# Side-chain swaps in a minibinder against RNA polymerase subunit sigma-24

The target was RNA polymerase subunit sigma-24 from Eubacteriales, possibly just one domain of it.

Target sequence: MTREELGKLRSIQKEVELIKKELNTITEEYVTDKVTGSMVEHPYILTHFKISGYDSEGYSSKVKRLERKLKRKLDELMDERARIEEYIESIDNATVRIILRLRYINGLGWNQIGNELGYSERQCRRKYKEFFEKDVRQCPF

Starting binder sequence: SNMDEEMRSWLIQLMERRRHILRSSGSSSERSREALRILEEALPNADSMSVQELISAFLDFLDIIEDADDDDG

A model of the two together, with the target as the first chain:
Amino acid sequence: MTREELGKLRSIQKEVELIKKELNTITEEYVTDKVTGSMVEHPYILTHFKISGYDSEGYSSKVKRLERKLKRKLDELMDERARIEEYIESIDNATVRIILRLRYINGLGWNQIGNELGYSERQCRRKYKEFFEKDVRQCPF
Amino acid sequence: SNMDEEMRSWLIQLMERRRHILRSSGSSSERSREALRILEEALPNADSMSVQELISAFLDFLDIIEDADDDDG
């Protein structure tokens, strides 16, 4: 797998993050509208129709659309994670396997990876670069 | 690691919100009750579940809820 392909999981995670933020926003708006209840002359009738007829139907439909999108993205995330894990497990070098897992599955920075392994950041970067340079140099041309 | 920890926390919050909604609605369908049962089993064990296990449980919940809507006919 290329470094670009390995980075695909992170992109999917960011899309999931955006969907969860939108769901949180919609939920907060729904709770606020329900609690804030109108104090107008016909508060029960206006509040009831507003909450039950407008906000609750709009809320349910919007949540359902977002949950379908979230389901698709979570399916993609699970598939991509499994693909990356299978690739990493095929690598003979145990140190490279750990570095790639920490980098592309856990999303750690190079300093954090070095701390986990007891290596300097420079040592981790060197082993990573050597691994991908070897794959490129194995190309006939 | 922070991404997995944030996703775990967010999944738990979302599942708790859906459990509350289903408990409050007084589920009328067997599929809605089955979906609630998934949440009722997963949430007490969430701290011992991996992020992948939580995602899988939530996907199962979403599948059942989507099918329950189709069965209203």

All structures and changes in binding described here came from computation, not from measurement.

## Ile55Glu+Asp63Ala

We began in the binder's third helix, where Ile55 lay against target Leu74 and Met78, and Asp63 formed a salt bridge with target Lys71. The predicted effect was strongly negative, and no reliable bound structure emerged. Putting a charge on a hydrophobic patch and removing an ion pair could each have been costly.

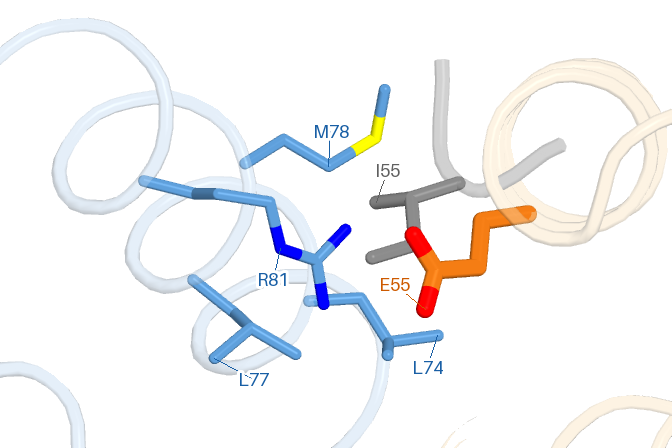
Ile55Glu is shown near target Leu74, Leu77, Met78 and Arg81, with the old side chain gray, the new one orange and target residues blue. The close-ups each come from a single predicted structure, whose polar contacts are dashed; the text goes by what most predictions agree on, which may be fewer bonds.

## Leu62Asn+Asp63Trp

Binder Leu62 rested on target Glu67 and Lys71, beside the Asp63 salt bridge. This mutant was far inferior by the score, and its placement was uncertain. It probably gave up both nonpolar packing and charge pairing around that lysine.

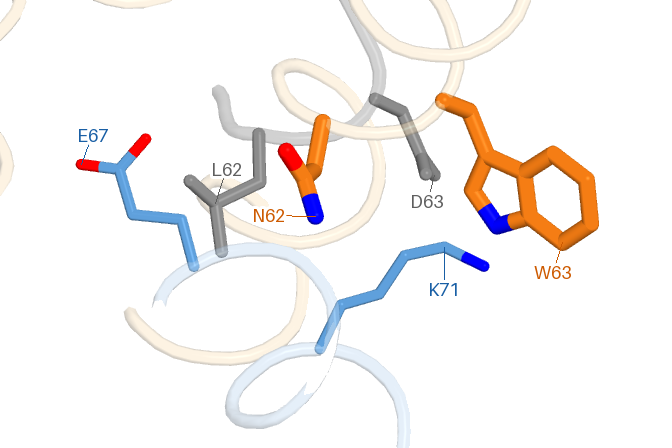
Leu62Asn+Asp63Trp is shown with target Glu67 and Lys71.

## Asp4Ser+Leu59Ser

In the binder's first helix, Asp4 paired with target Arg81, while in the third, Leu59 touched target Lys71 and Leu74. Predicted affinity decreased sharply, leaving no trustworthy pose. Serine presumably replaced neither the charge nor the hydrophobic bulk.

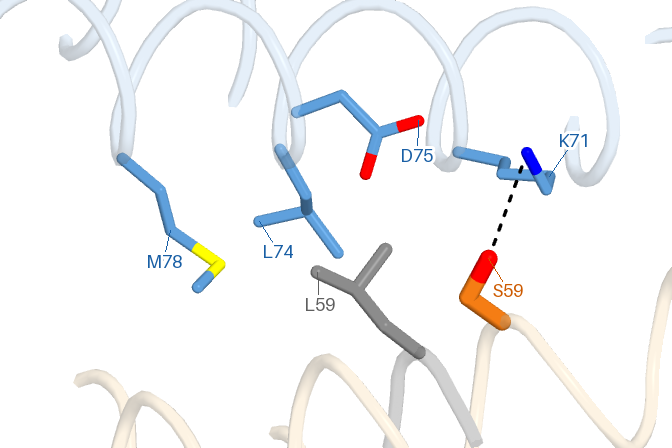
Leu59Ser is shown with target Lys71, Leu74, Asp75 and Met78.

## Arg17Tyr+Leu62Val

Arg17, in the binder's first helix, hydrogen-bonded to target Asn24 and touched Thr27; Leu62 met target Glu67 and Lys71. The pair was predicted to be highly deleterious, with no dependable complex to inspect. Valine is shorter than leucine and less suited to helices, but either swap could have been responsible.

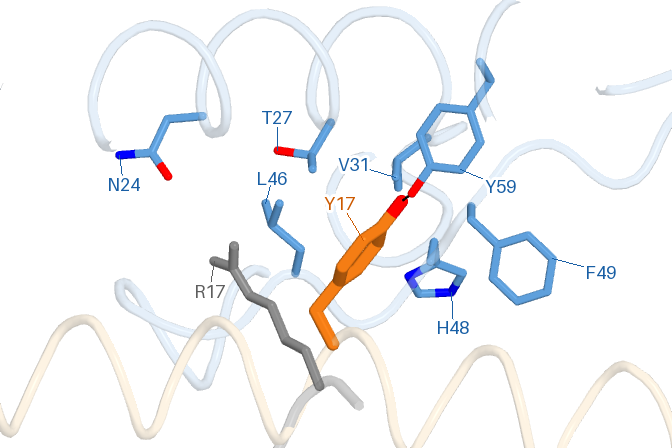
Arg17Tyr is shown with target residues including Asn24, Thr27 and Phe49.

## Glu6Lys+Leu59Ala

Binder Glu6 sat near the like-charged target Glu17, and Leu59 covered target Lys71 and Leu74. These swaps were predicted to impair binding severely. Lys6 found no stable partner, Ala59 only grazed Lys71, and binder Gln52 lost target Arg81. Lost packing likely outweighed any relief of repulsion.

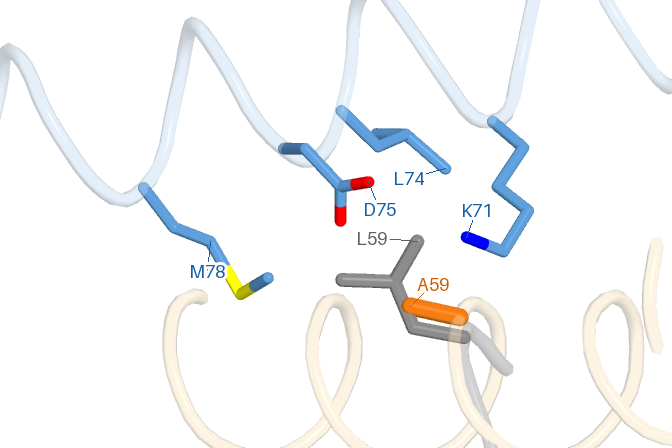
Leu59Ala is shown with target Lys71, Leu74, Asp75 and Met78.

## Ser1Thr+Ile55Met

Ser1, at the binder's tip, brushed target Gly107, while Ile55 sat on target Leu74 and Met78. The mutant was inferior by the score. Thr1 made no lasting contact, and Met55 kept both partners and added target Leu77, so the contacts did not explain the decline.

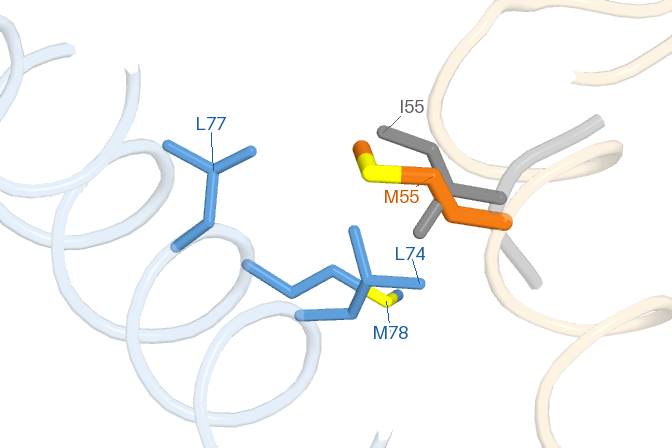
Ile55Met is shown with target Leu74, Leu77 and Met78.

## Arg18Glu+Phe58Trp

Binder Arg18 formed a salt bridge with target Glu67, and Phe58 nestled against target Leu70 and Leu74. Here the predicted effect was heavily negative, and the binder could not be placed reliably. Glutamate may have repelled Glu67, and tryptophan may have crowded the leucines.

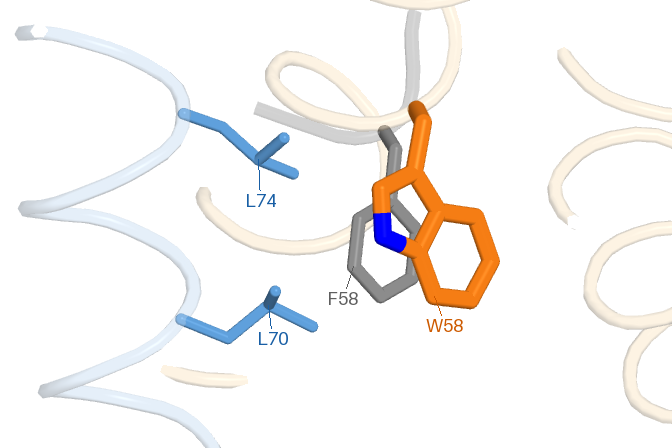
Phe58Trp is shown with target Leu70 and Leu74.

## Met3Phe+Arg17Phe

Binder Met3 touched target Arg10 and Gln13, and Arg17 still met target Asn24 and Thr27. Predicted affinity increased, and this mutant replaced the starting design as the running best.

The pose shifted. Phe3 lay against target Gln13 and Leu77 and made a backbone-to-backbone hydrogen bond with Asn106, while Phe17 reached target Ile45, Leu46 and Phe49. Binder Asn2 also bonded to Asn106, and binder Trp10 and Ile21 gained target Leu23 and Phe49, respectively. The rings plausibly buried more nonpolar surface, though neither could be credited alone.

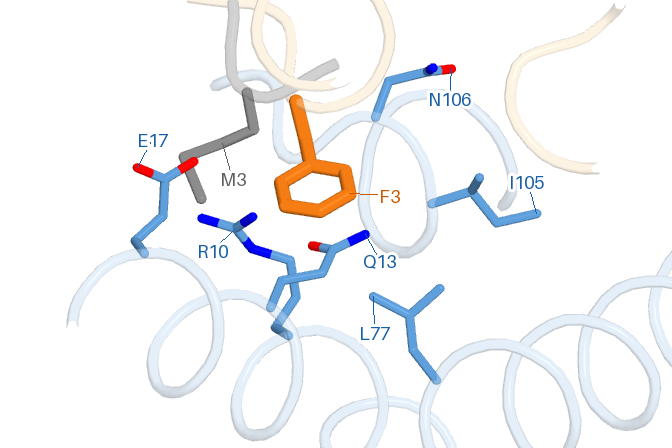
Met3Phe is shown with target residues including Gln13, Leu77 and Asn106.

## Phe3Ser+Asp4Lys

In the new running best, Phe3 engaged target Gln13, Leu77 and Asn106, and Asp4 bonded to target Arg81 and Asn106. Swapping both was predicted to be very deleterious. The binder moved, Ser3 held no persistent contact, Lys4 faced the positive Arg81, and binder Asn2 let go of Asn106. Lost bulk and charge repulsion probably loosened this end.

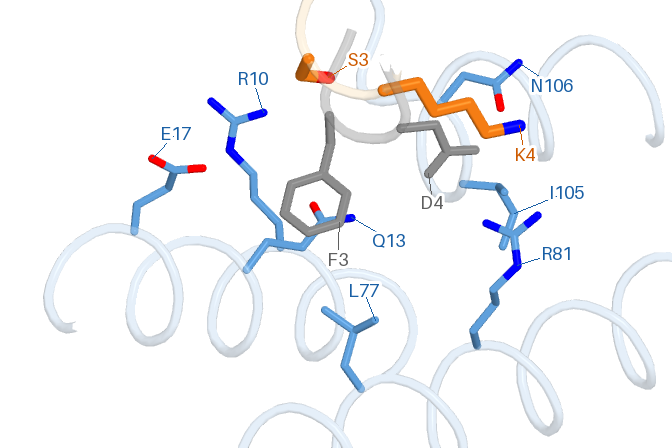
Phe3Ser+Asp4Lys is shown with target residues including Gln13, Leu77, Arg81 and Asn106.

## Gln52Asp+Leu59Ser

On the binder's third helix, Gln52 leaned on target Met78 and Arg81, and Leu59 on target Lys71, Leu74 and Asp75. Predicted affinity decreased. Asp52 kept Met78 and formed a salt bridge with Arg81, and Ser59 hydrogen-bonded to Lys71, but the pose shifted and binder Asn2 and Phe3 lost their bonds to target Asn106. The new polar links apparently did not repay these losses and the missing leucine.

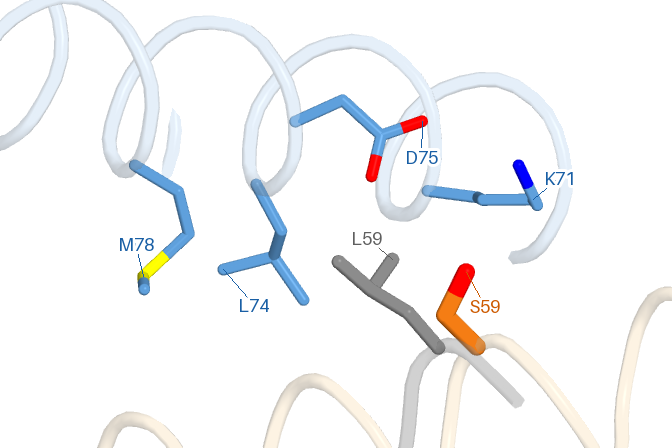
Leu59Ser is shown with target Lys71, Leu74, Asp75 and Met78.

## Phe3Met+Met7Gln

Binder Phe3 contacted target Gln13, Leu77 and Asn106, whereas Met7 only skimmed target Val16. By the score, this mutant was much inferior. Met3 retained only Gln13, Gln7 brushed target Gln13 and Glu17, and binder Asn2 lost Asn106. That suggested a role for the ring, although the polar Gln7 may also have hurt.

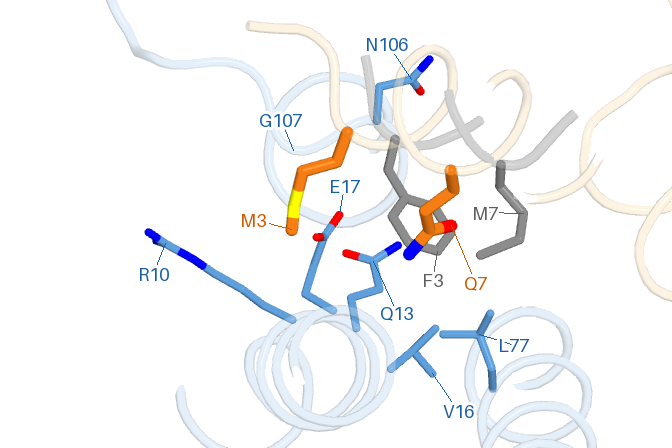
Phe3Met+Met7Gln is shown with target residues including Gln13, Val16, Leu77 and Asn106.

## Gln13Thr+Phe17Leu

The binder's Gln13 lightly touched target Pro43, and its Phe17 lay on target Ile45, Leu46 and Phe49. The swaps were predicted to be roughly neutral, and the running best stayed. Thr13 grazed target Tyr44, and Leu17 settled on Tyr44 and Thr47, although binder Ile21 lost Phe49. This target loop seemed to accept more than one hydrophobic shape.

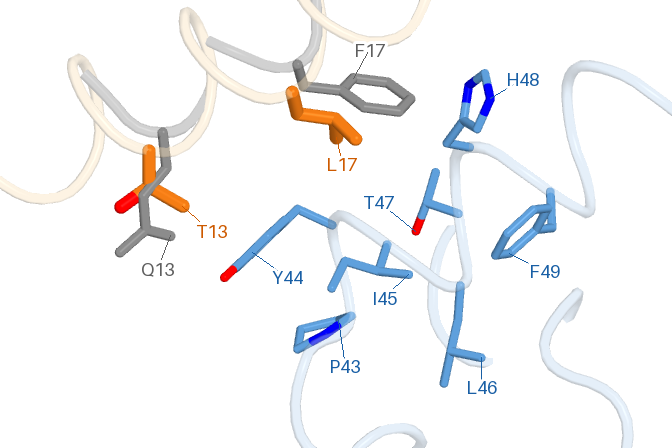
Gln13Thr+Phe17Leu is shown with the target stretch from Pro43 to Phe49.

## Phe3Leu+Glu66Lys

Here Phe3, with its target partners Gln13, Leu77 and Asn106, was changed along with third-helix Glu66, which just reached target Arg68 and Lys71. The predicted effect was negative. Leu3 kept the backbone bond to Asn106 but traded Gln13 and Leu77 for target Arg10, and Lys66 had no steady partner. Leucine perhaps filled the site less well, and lysine may have been unwelcome near positive residues.

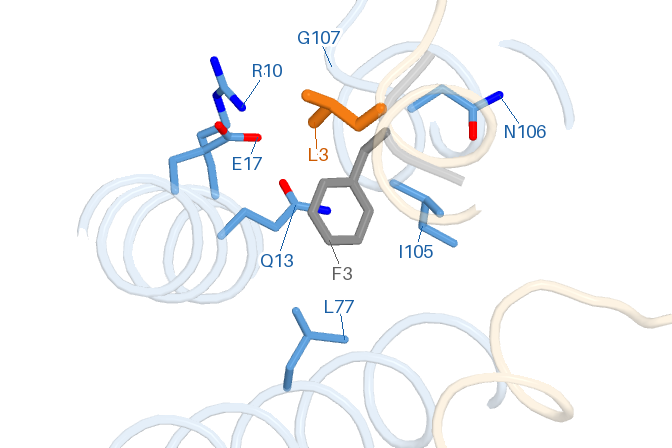
Phe3Leu is shown with target residues including Arg10, Gln13, Leu77 and Asn106.

## Ile55Pro+Glu66Arg

Binder Ile55 rested on target Leu74 and Met78, with Glu66 on the fringe of target Arg68 and Lys71. Predicted affinity decreased steeply, and no credible pose was found. Proline lacks the backbone hydrogen a helix needs, so it probably distorted the third helix, while arginine may have added repulsion.

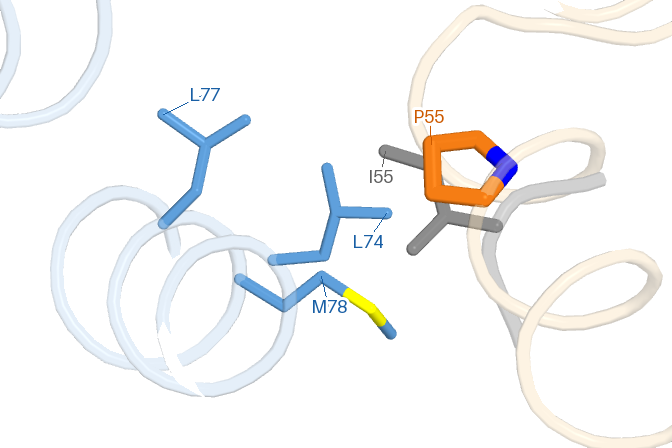
Ile55Pro is shown with target Leu74, Leu77 and Met78.

## Leu14Tyr+Ile64Val

Leu14, in the binder's first helix, made slight contact with target Tyr44, and Ile64, in the third, had no regular target partner. The pair was predicted to improve binding and was carried forward as the running best.

Tyr14 lay against target Leu23 and hydrogen-bonded to Glu67. As the pose shifted, binder Met7 settled onto target Val16, Lys20 and Leu74, and Phe17 moved to target Thr27, Tyr30, Val31 and Tyr54. Tyrosine, offering both a ring and a hydroxyl, was the likelier cause, but Val64, still away from the target, could have acted indirectly.

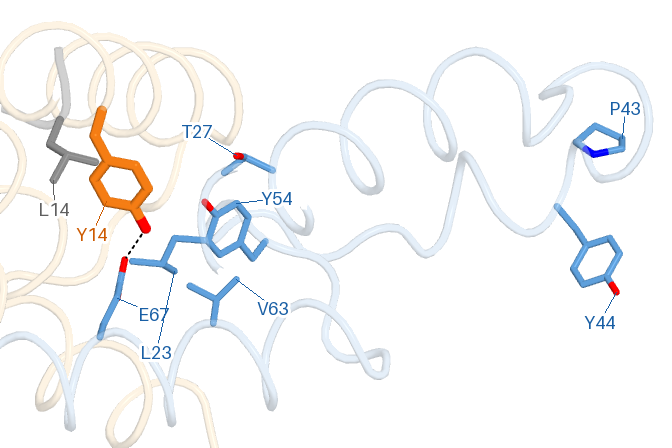
Leu14Tyr is shown with target residues including Leu23, Tyr44 and Glu67.

## Tyr14Leu+Phe17Arg

Binder Tyr14 now linked target Leu23 and Glu67, and Phe17 sat among target Thr27, Tyr30, Val31 and Tyr54. Restoring both starting residues was predicted to be deleterious. The pose changed, leaving Leu14 on target Tyr44 and Arg17 on target His42, and binder Met7 lost its packing. The rings likely helped seat the first helix, though their shares could not be separated.

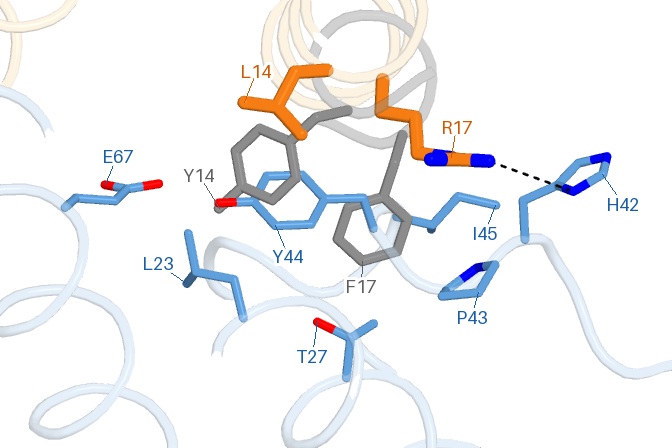
Tyr14Leu+Phe17Arg is shown with target residues including Leu23, Thr27, His42, Tyr44 and Glu67.

## Phe3Tyr+Val51Leu

Binder Phe3 touched target Gln13, Leu77 and Asn106, while third-helix Val51 grazed target Arg81. Predicted affinity was essentially unchanged, so the running best was kept. Tyr3 held Gln13 and the backbone bond to Asn106, exchanging Leu77 for target Glu17, and Leu51 remained peripheral. Keeping an aromatic ring at position 3 may have been enough.

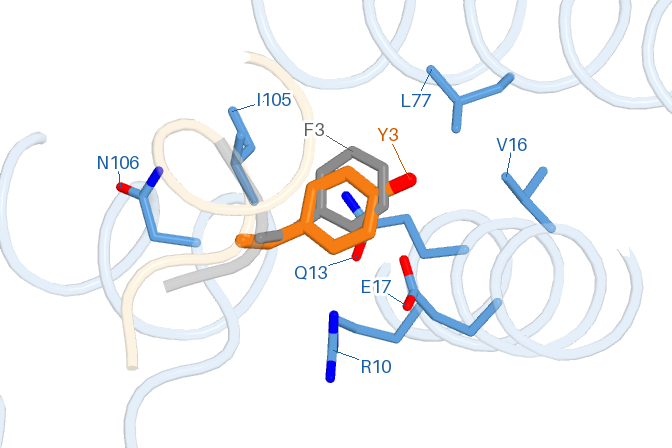
Phe3Tyr is shown with target residues including Gln13, Glu17, Leu77 and Asn106.

## Met7Gln+Trp10Lys

In the binder's first helix, Met7 lay on target Val16, Lys20 and Leu74, and Trp10 covered target Lys20, Leu23 and Leu70 while hydrogen-bonding to Asn24. The swaps were predicted to impair binding greatly. In a shifted pose, Gln7 made backbone-mediated hydrogen bonds with target Gln13 and Lys20, and Lys10 made one with Asn24, but the packing against the leucines was gone. Polar bonds appeared to be a poor substitute for that hydrophobic cover.

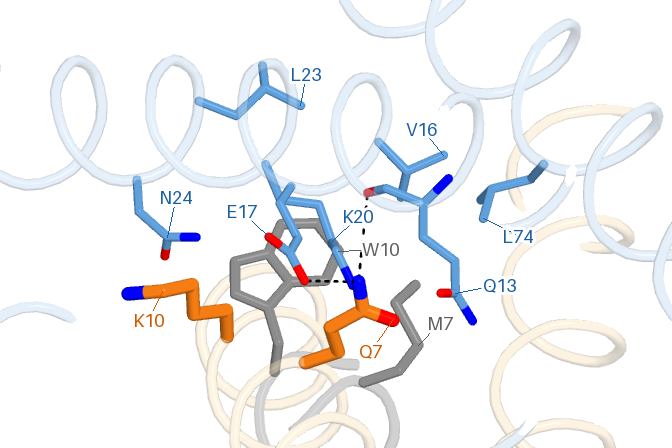
Met7Gln+Trp10Lys is shown with target residues including Val16, Lys20, Leu23, Asn24 and Leu74.

## The overall best design

The best design carried Met3Phe+Leu14Tyr+Arg17Phe+Ile64Val. It was far superior to the start by the score, and its interface was predicted with confidence.

Final binder sequence: SNFDEEMRSWLIQYMEFRRHILRSSGSSSERSREALRILEEALPNADSMSVQELISAFLDFLDVIEDADDDDG

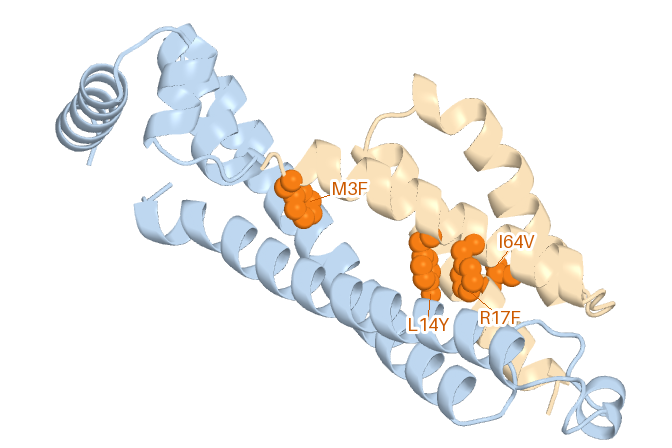
The whole final complex is shown with the target pale blue, the binder pale orange and the side chains that differ from the start as orange spheres.

## What the predictions favored

Because swaps came in pairs, each preference was an inference. Along the binder's first helix, the predictions favored large hydrophobic side chains: an aromatic ring at 3 near target Gln13 and Asn106, methionine at 7 and tryptophan at 10 over the target's valine and leucines, and tyrosine at 14 between target Leu23 and Glu67. Position 17 suited phenylalanine, with leucine tolerated in an earlier pose.

On the third helix, they favored keeping Ile55, Phe58, Leu59 and Leu62 against the target's Glu67 to Met78 stretch. Around that core, they favored complementary charges: binder Asp4, Arg18, Asp63 and Glu66 opposite target Arg81, Glu67, Lys71 and Arg68, respectively.

The changes to avoid were small or polar side chains at the packing positions, reversed charges in those pairs, and proline within a binding helix. New hydrogen bonds or salt bridges did not rescue predicted binding when hydrophobic packing was given up.